# Mutating a nanobody against a winged helix-turn-helix domain

The starting design was a 120-residue nanobody, modelled against a winged helix-turn-helix domain-containing protein from Zetaproteobacteria. All structures and binding outcomes here were computed, and none was measured.

Target sequence: MSASTSQQRNEIIRMIRSKGRMSTLDARNNGIMHPAMRVKELRNQGHKIVTNWINQTDHAGIGHRIAVYTIDGGSHA

Starting nanobody: QVKLQQSGGGLVQPGGSLRLSCAASESIRIDDGMGWYRQAPGNQRELVATIISSGRTIYADSVKGRFTISRDNAKNTVYLQMNNLEPGDTAVYYCNLAREGPDGGEIDYWGQGTQVTVSS

Predicted starting complex, target first:
């Protein structure tokens, strides 16, 4: 089921709060095809989303990095 | 740059079947988003199906049960099997690959488009 951008932004927040983080792979596994754009929108709305990077190995064994998003709650600094 | 080469369209009678193929010029990453969109004359481009690295699929309601998306990572290819075709499926079908760029933004790659025509 395709979701609106607003629904996608809400789902990102839900995933980060419930699981502690969301990677690009996590987002796409949940049907959010453009997570970086949604995160930019969330930052513009005032959410303190932090981008980190992890190595991801593809099916051919070739590594590349993907973004991992967390929310900085201030109390965890 | 990823290049997407489409094949497999054509003219078919109602109730017929077609299989679309989309071959990528590079390895498809586990985190790449791939799918098919279509555009009929006078309409906006609409999502038909997507497939993600886990094999999870998402379909437009109008094609559920009739279309099947699949991927072959060894061949860097995505397929759309279209069964029980209806005149309403007539459109140009576009393959899409959404990839995270080096700066963290999304890059969309599009195939050249494949005409599918369903008419009696």

Residues are numbered sequentially along each chain, without an antibody numbering scheme.

All three binder loops met the target. In CDR1, R29, I30 and D31 lay against target Q56, H59, H64, I66 and L25, and D31 hydrogen-bonded to target R28 and H64. In CDR2, I52 and R56 covered target R28 and N29. In CDR3, E100 and P102 reached target T24 and the strand from R65 to A67, while E106 and D108 held target H34 to M37.

Each candidate was built from, and compared with, the best design so far, called the incumbent.

## 1. D to E at position 31

Changing D to E at position 31, in CDR1, gave stronger predicted binding. Both residues rested against target L25, H64 and I66, hydrogen-bonding to H64 and, through their backbone, to R28. Binder S54 gained a hydrogen bond to target N29. Glutamate keeps the charge and adds a methylene, which may have eased the fit, though its unchanged partners left the cause uncertain. This candidate became the incumbent.

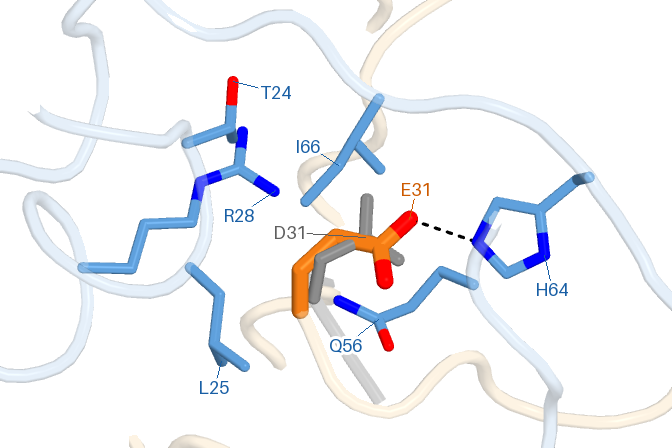
D to E at position 31, with the old side chain gray, the new one orange and target residues, including L25, R28, H64 and I66, blue. Dashes in these pictures mark polar contacts in a single prediction; the text follows the consensus of the predictions, so the two can differ.

## 2. S to M at position 27, R to H at position 29

With S to M at position 27 and R to H at position 29, predicted affinity was lower. In CDR1, S27 had only grazed target D58 and A60, while R29 had leaned on target H64. The candidate could not be placed reliably. Histidine's shorter reach may have mattered, but so may methionine's bulk. Neither mutation was kept.

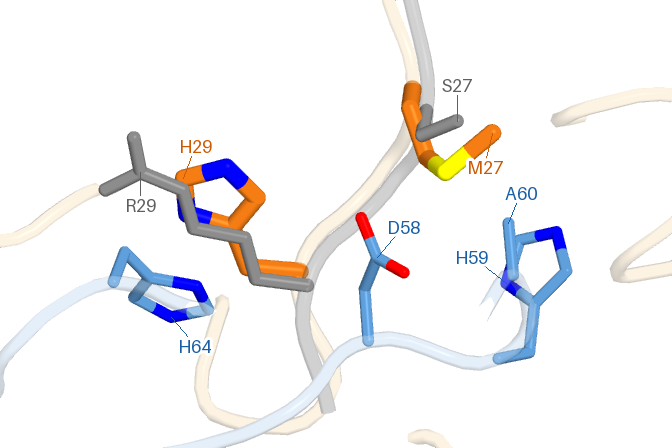
S to M at position 27 and R to H at position 29, with target D58, H59, A60 and H64.

## 3. I to S at position 30, E to D at position 31

Pairing I to S at position 30 with E to D at position 31 made a much poorer predicted binder, with no dependable pose. Binder I30 had touched target L25 in the incumbent, and serine offers little nonpolar surface for such a contact. However, this candidate also undid the earlier gain at position 31, so serine's share of the loss was unknown.

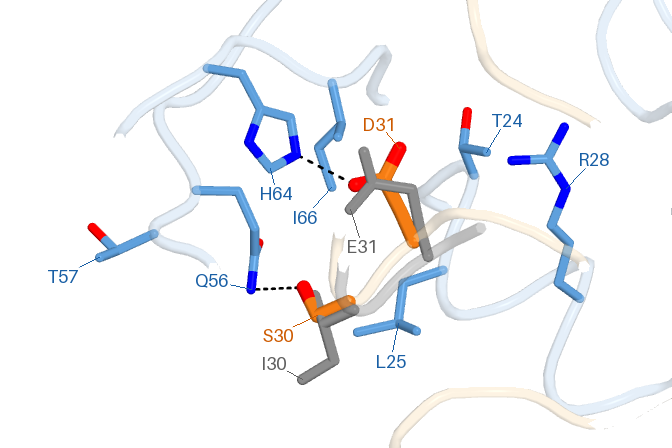
I to S at position 30 and E to D at position 31, with target L25, R28, Q56, H64 and I66.

## 4. G to S at position 33, E to S at position 100

Predicted binding was far weaker after G to S at position 33 and E to S at position 100. Binder G33 had brushed target R28 and M33. E100, in CDR3, had hydrogen-bonded to target T24 and the A67 backbone while lying against I66. No trustworthy pose emerged. Serine was probably too short to bridge that helix and strand, and replacing glycine could also have strained CDR1.

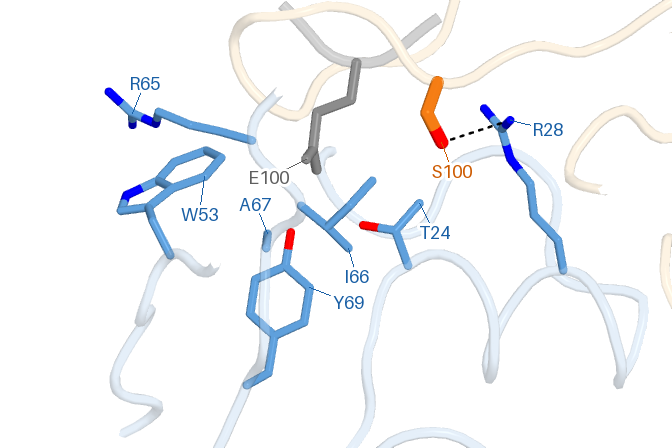
E to S at position 100, with target T24, R65, I66 and A67.

## 5. I to T at position 28

The mutation I to T at position 28 left predicted affinity about the same. Either side chain only skimmed target D58 and H59, so this edge of CDR1 seemed indifferent to the added hydroxyl. The incumbent kept I28.

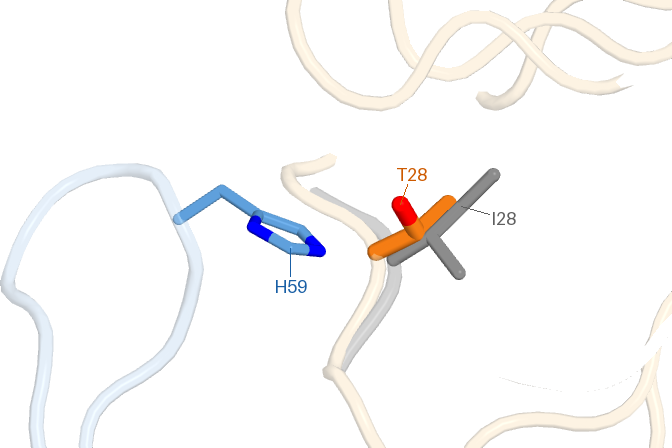
I to T at position 28, with target H59.

## 6. R to G at position 29, E to W at position 100

The candidate carrying R to G at position 29 and E to W at position 100 had far lower predicted affinity and no reliable placement. Glycine removed the side chain that had met target H64. Tryptophan replaced the carboxylate beside target T24 and A67 with a bulky ring, poorly suited to accepting hydrogen bonds. Either change could have sufficed.

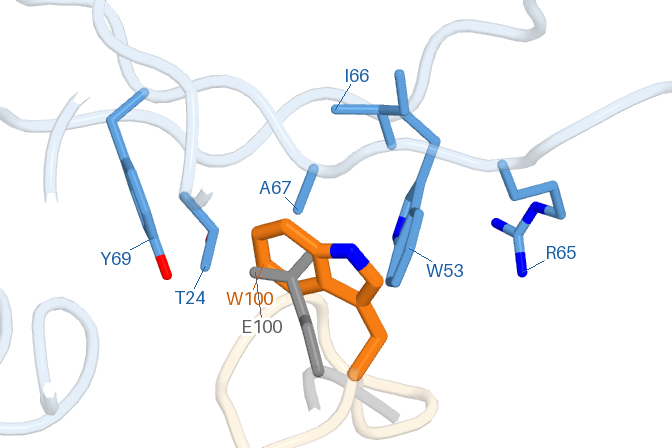
E to W at position 100, with target T24, W53, I66 and A67.

## 7. I to L at position 52, E to W at position 106

Combining I to L at position 52 with E to W at position 106 weakened predicted binding greatly. Binder I52 had rested on target R28. E106 had sat against target H34 and A36 and hydrogen-bonded to the backbone of A36 and M37. Exposed amides near a helix's start suit a carboxylate, which tryptophan lacks. With the pose uncertain and leucine also present, that explanation remained an inference.

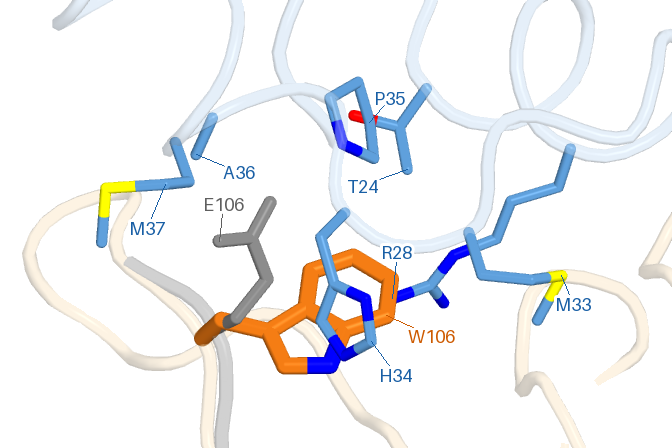
E to W at position 106, with the variant laid onto the earlier design's pose beside target H34, P35, A36 and M37.

## 8. R to S at position 99, E to D at position 106

With R to S at position 99 and E to D at position 106, both in CDR3, predicted binding was far stronger. R99 had hardly met target R28, whereas S99 hydrogen-bonded to it through its backbone. D106 preserved glutamate's contacts with target H34, A36 and M37. Elsewhere, binder E31 reached target T24, and binder S54 lost its bond to target N29.

Removing a positive charge near R28 may have reduced repulsion, and the shorter acid may have drawn the loop closer. Their contributions could not be separated. Both entered the incumbent.

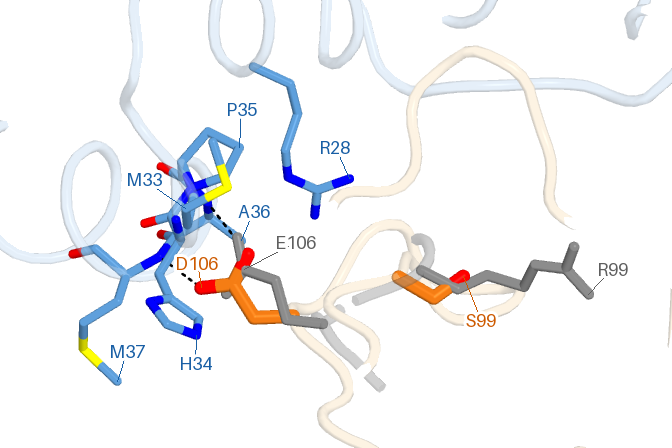
R to S at position 99 and E to D at position 106, with target R28, H34, A36 and M37.

## 9. D to Q at position 103, G to F at position 104

A much poorer predicted binder resulted from D to Q at position 103 and G to F at position 104. These CDR3 residues had lightly touched target W53, and G104 also A36 and Y69. Neither replacement made a lasting contact. Binder P102 lost its backbone bond to target R65, and binder E100 left target I66 and met W53, suggesting a displaced loop. New contact between binder R56 and target N29 did not compensate.

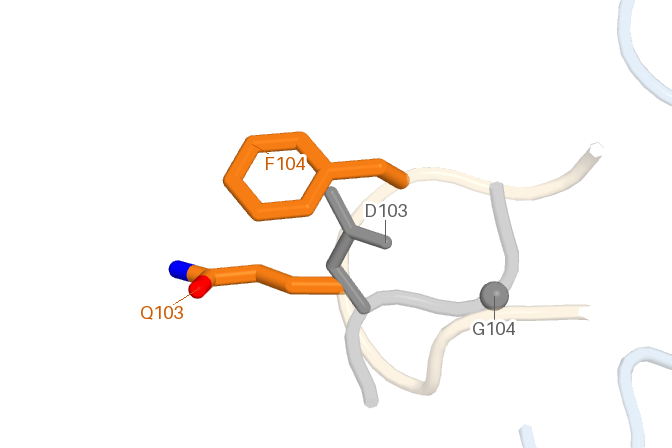
D to Q at position 103 and G to F at position 104, with the old binder laid onto the new pose and no target residue close enough to draw.

## 10. E to M at position 31, D to E at position 106

Predicted affinity fell steeply with E to M at position 31 and D to E at position 106. Binder M31 still met target T24, L25, I66 and R28 but lost H64, plausibly for want of a carboxylate. E106 kept aspartate's partners. Binder I52 and E100 lost touch with target N29 and I66, respectively, while binder R56 settled against N29. The missing H64 bond was suggestive, but the longer acid at 106 could also have contributed.

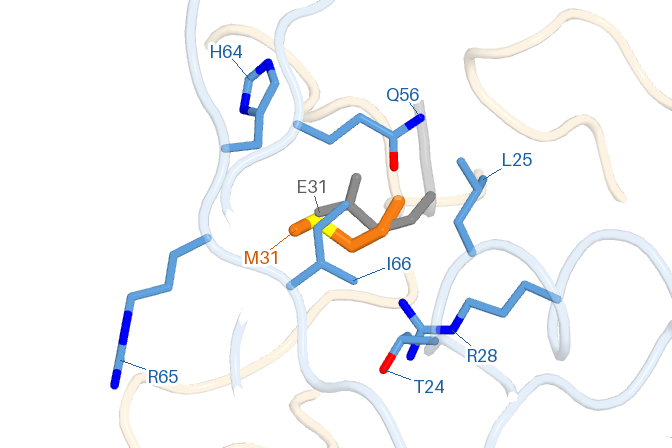
E to M at position 31, with target T24, L25, R28, H64 and I66.

## 11. I to L at position 28, D to V at position 106

Mutating I to L at position 28 and D to V at position 106 gave far weaker predicted binding and no credible pose. Binder I28 had scarcely touched target H59. Valine seemed the likelier problem, because its side chain cannot hydrogen-bond to the backbone of target A36 and M37, but it was not tested alone.

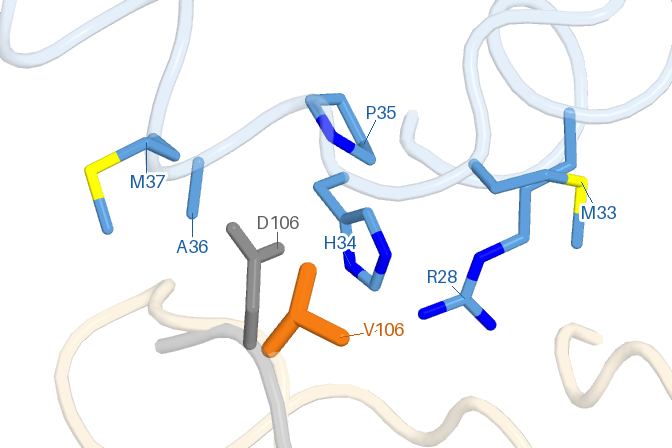
D to V at position 106, with target H34, P35, A36 and M37.

## 12. A to D at position 98, D to T at position 108

The pair A to D at position 98 and D to T at position 108 produced a far poorer predicted binder that could not be positioned with confidence. In CDR3, A98 had bonded through its backbone to target R28, and D108 had touched and hydrogen-bonded to target H34. Aspartate at 98 may have been crowded, while neutral threonine may have been a poorer partner for the histidine.

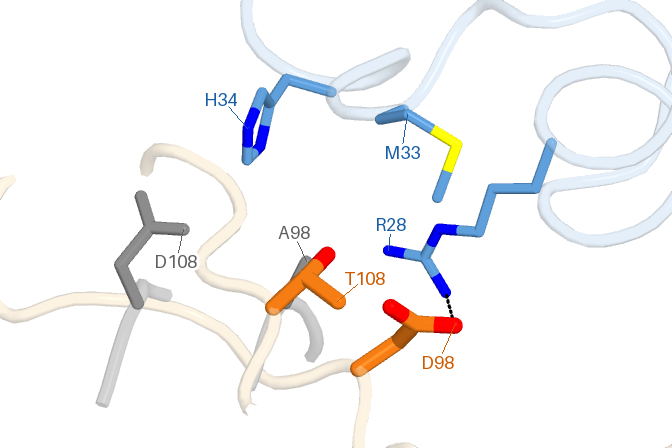
A to D at position 98 and D to T at position 108, with target R28, M33 and H34.

## 13. D to E at position 32

After D to E at position 32, in CDR1, predicted binding was essentially unchanged. Both acids made only glancing contact with target R28, so the extra length apparently found no use. Binder T50 picked up target M33 without evident benefit. D32 stayed.

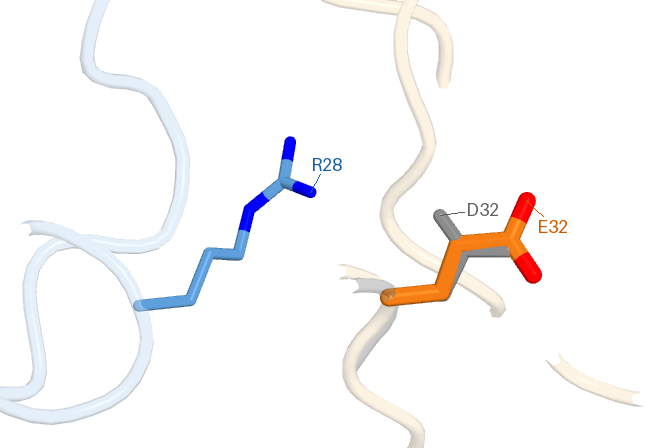
D to E at position 32, with target R28.

## 14. G to Y at position 33, I to L at position 58

Together, G to Y at position 33 and I to L at position 58 lowered predicted affinity sharply, leaving the pose unresolved. Binder G33 had been just within reach of target R28 and M33, where a ring might not fit. Leucine also reshaped the CDR2 side chain that had rested on target G31. Neither effect was isolated.

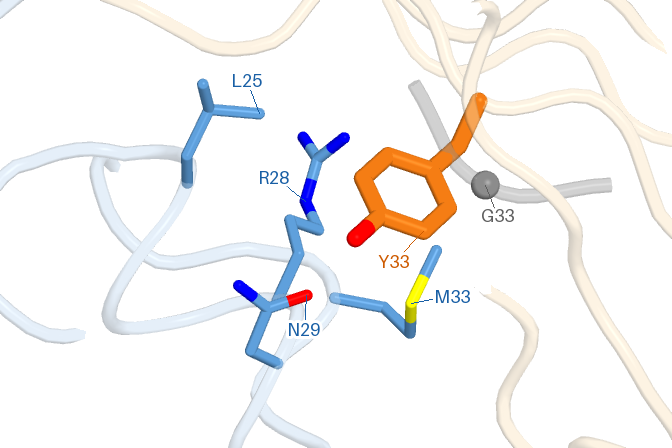
G to Y at position 33, with target L25, R28, N29 and M33.

## 15. T to S at position 57, D to E at position 106

Predicted binding was much weaker with T to S at position 57 and D to E at position 106, and no firm pose was found. Binder T57 had made no consistent target contact, which pointed toward the longer acid beside target A36 and M37. Yet E106 had fitted there in earlier designs, and serine could have altered CDR2 indirectly.

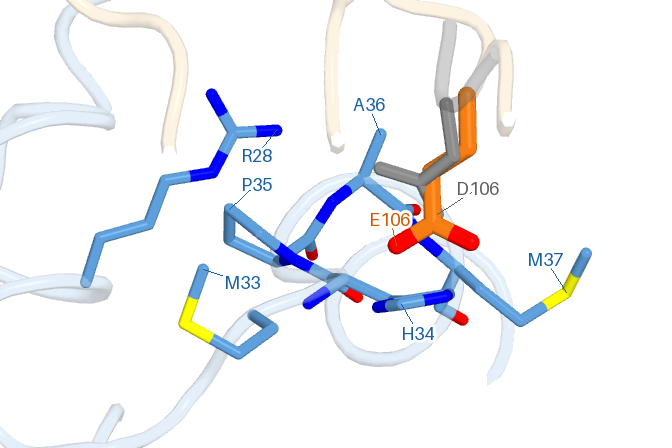
D to E at position 106, with target H34, P35, A36 and M37.

## 16. R to K at position 56, S to A at position 99

Introducing R to K at position 56 and S to A at position 99 made a comparable predicted binder. Binder K56 retained arginine's hydrogen bond to the target N29 backbone. A99 retained the bond to target R28, which came from the binder's backbone and so needed no hydroxyl. The incumbent stood.

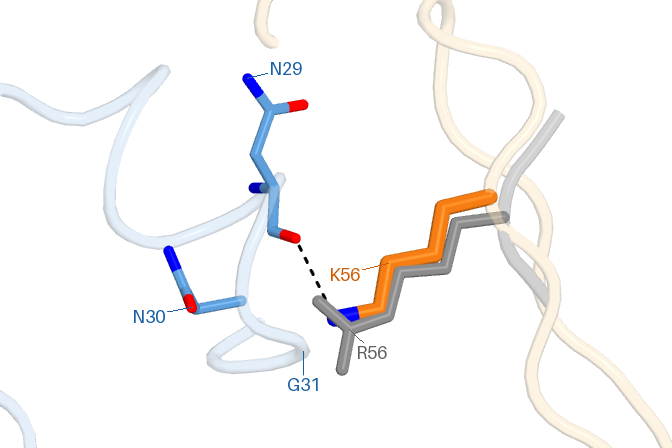
R to K at position 56, with target N29, N30 and G31.

## 17. S to G at position 53, R to K at position 56

With S to G at position 53 and R to K at position 56, both in CDR2, predicted affinity was higher. S53 had only brushed target H59, but G53 formed a backbone hydrogen bond to it. K56 lay against target N29 instead of bonding to its backbone. Binder S54 regained its bond to N29, I52 left N29, and T50 met target M33.

Glycine's flexibility may have let the loop settle closer, although it was never tried without the lysine. Both mutations were carried forward.

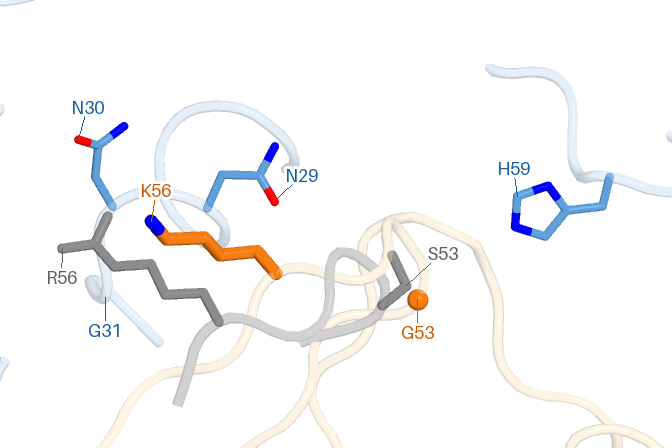
S to G at position 53 and R to K at position 56, with target N29, N30, G31 and H59.

## 18. I to G at position 58, D to E at position 106

The combination of I to G at position 58 and D to E at position 106 was a far poorer predicted binder, with no convincing placement. Glycine removed the side chain covering target G31, and glutamate again lengthened the acid facing target A36 and M37. Every return to E106 had fared badly, though always alongside another mutation.

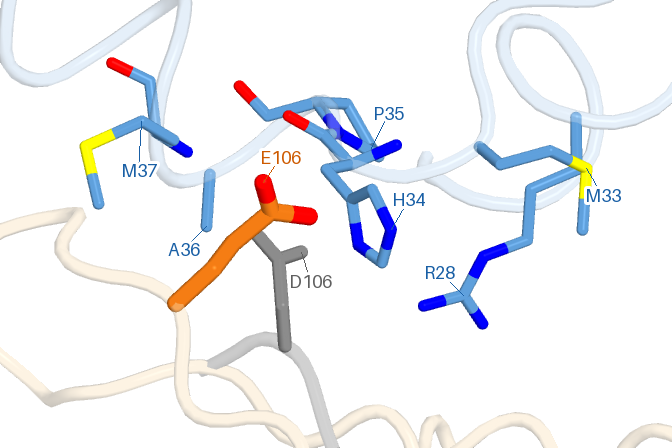
D to E at position 106, with target H34, P35, A36 and M37.

## 19. A to M at position 98

Changing A to M at position 98 weakened predicted binding. Binder M98 kept the backbone bond to target R28 and added contact with target M33, so the contacts alone did not explain the loss. The larger side chain may have crowded its surroundings. A98 was retained.

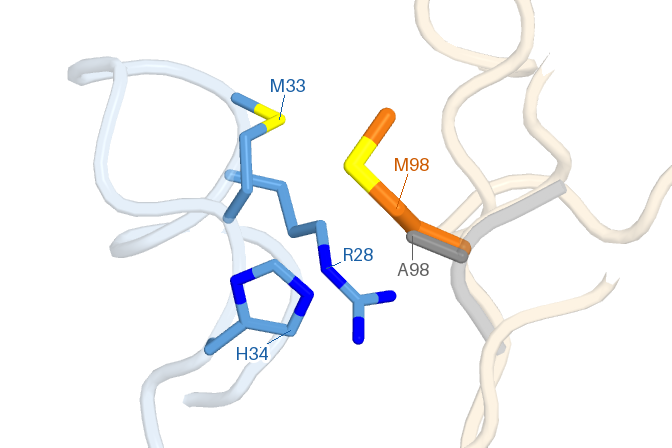
A to M at position 98, with target R28, M33 and H34.

## The final design

Candidate 17 was the best overall, with far stronger predicted binding than the start and a confidently modelled interface. It carried D to E at position 31, S to G at position 53, R to K at position 56, R to S at position 99 and E to D at position 106.

Final nanobody: QVKLQQSGGGLVQPGGSLRLSCAASESIRIEDGMGWYRQAPGNQRELVATIIGSGKTIYADSVKGRFTISRDNAKNTVYLQMNNLEPGDTAVYYCNLASEGPDGGDIDYWGQGTQVTVSS

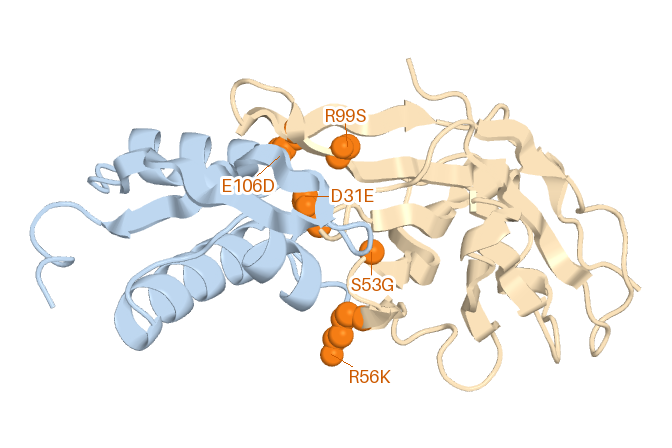
The final complex, with the target pale blue, the binder pale orange and side chains that differ from the start as orange spheres.

## What this target wants from a binder

The predictions favored well-placed acids. Binder E31 met target L25, H64 and I66 and outperformed aspartate in a single mutation, despite ending up near the like charge of target D58. Binder E100 bridged target T24 and A67, D106 engaged the backbone of target A36 and M37, and D108 bonded to target H34.

They also favored small residues where the binder's backbone made the hydrogen bond: G53 at target H59, and A98 and S99 at target R28. Alanine appeared acceptable at 99, as did lysine or arginine at 56. Binder R29, I30, I52 and I58 supplied the surrounding side-chain contacts, while positions 28 and 32 tolerated modest changes.

The modelled outcomes argued against enlarging binder A98, replacing G33 or G104, lengthening D106, or removing the interface carboxylates. Apart from methionine at 98, those warnings came from paired mutations and remain tentative for any single position.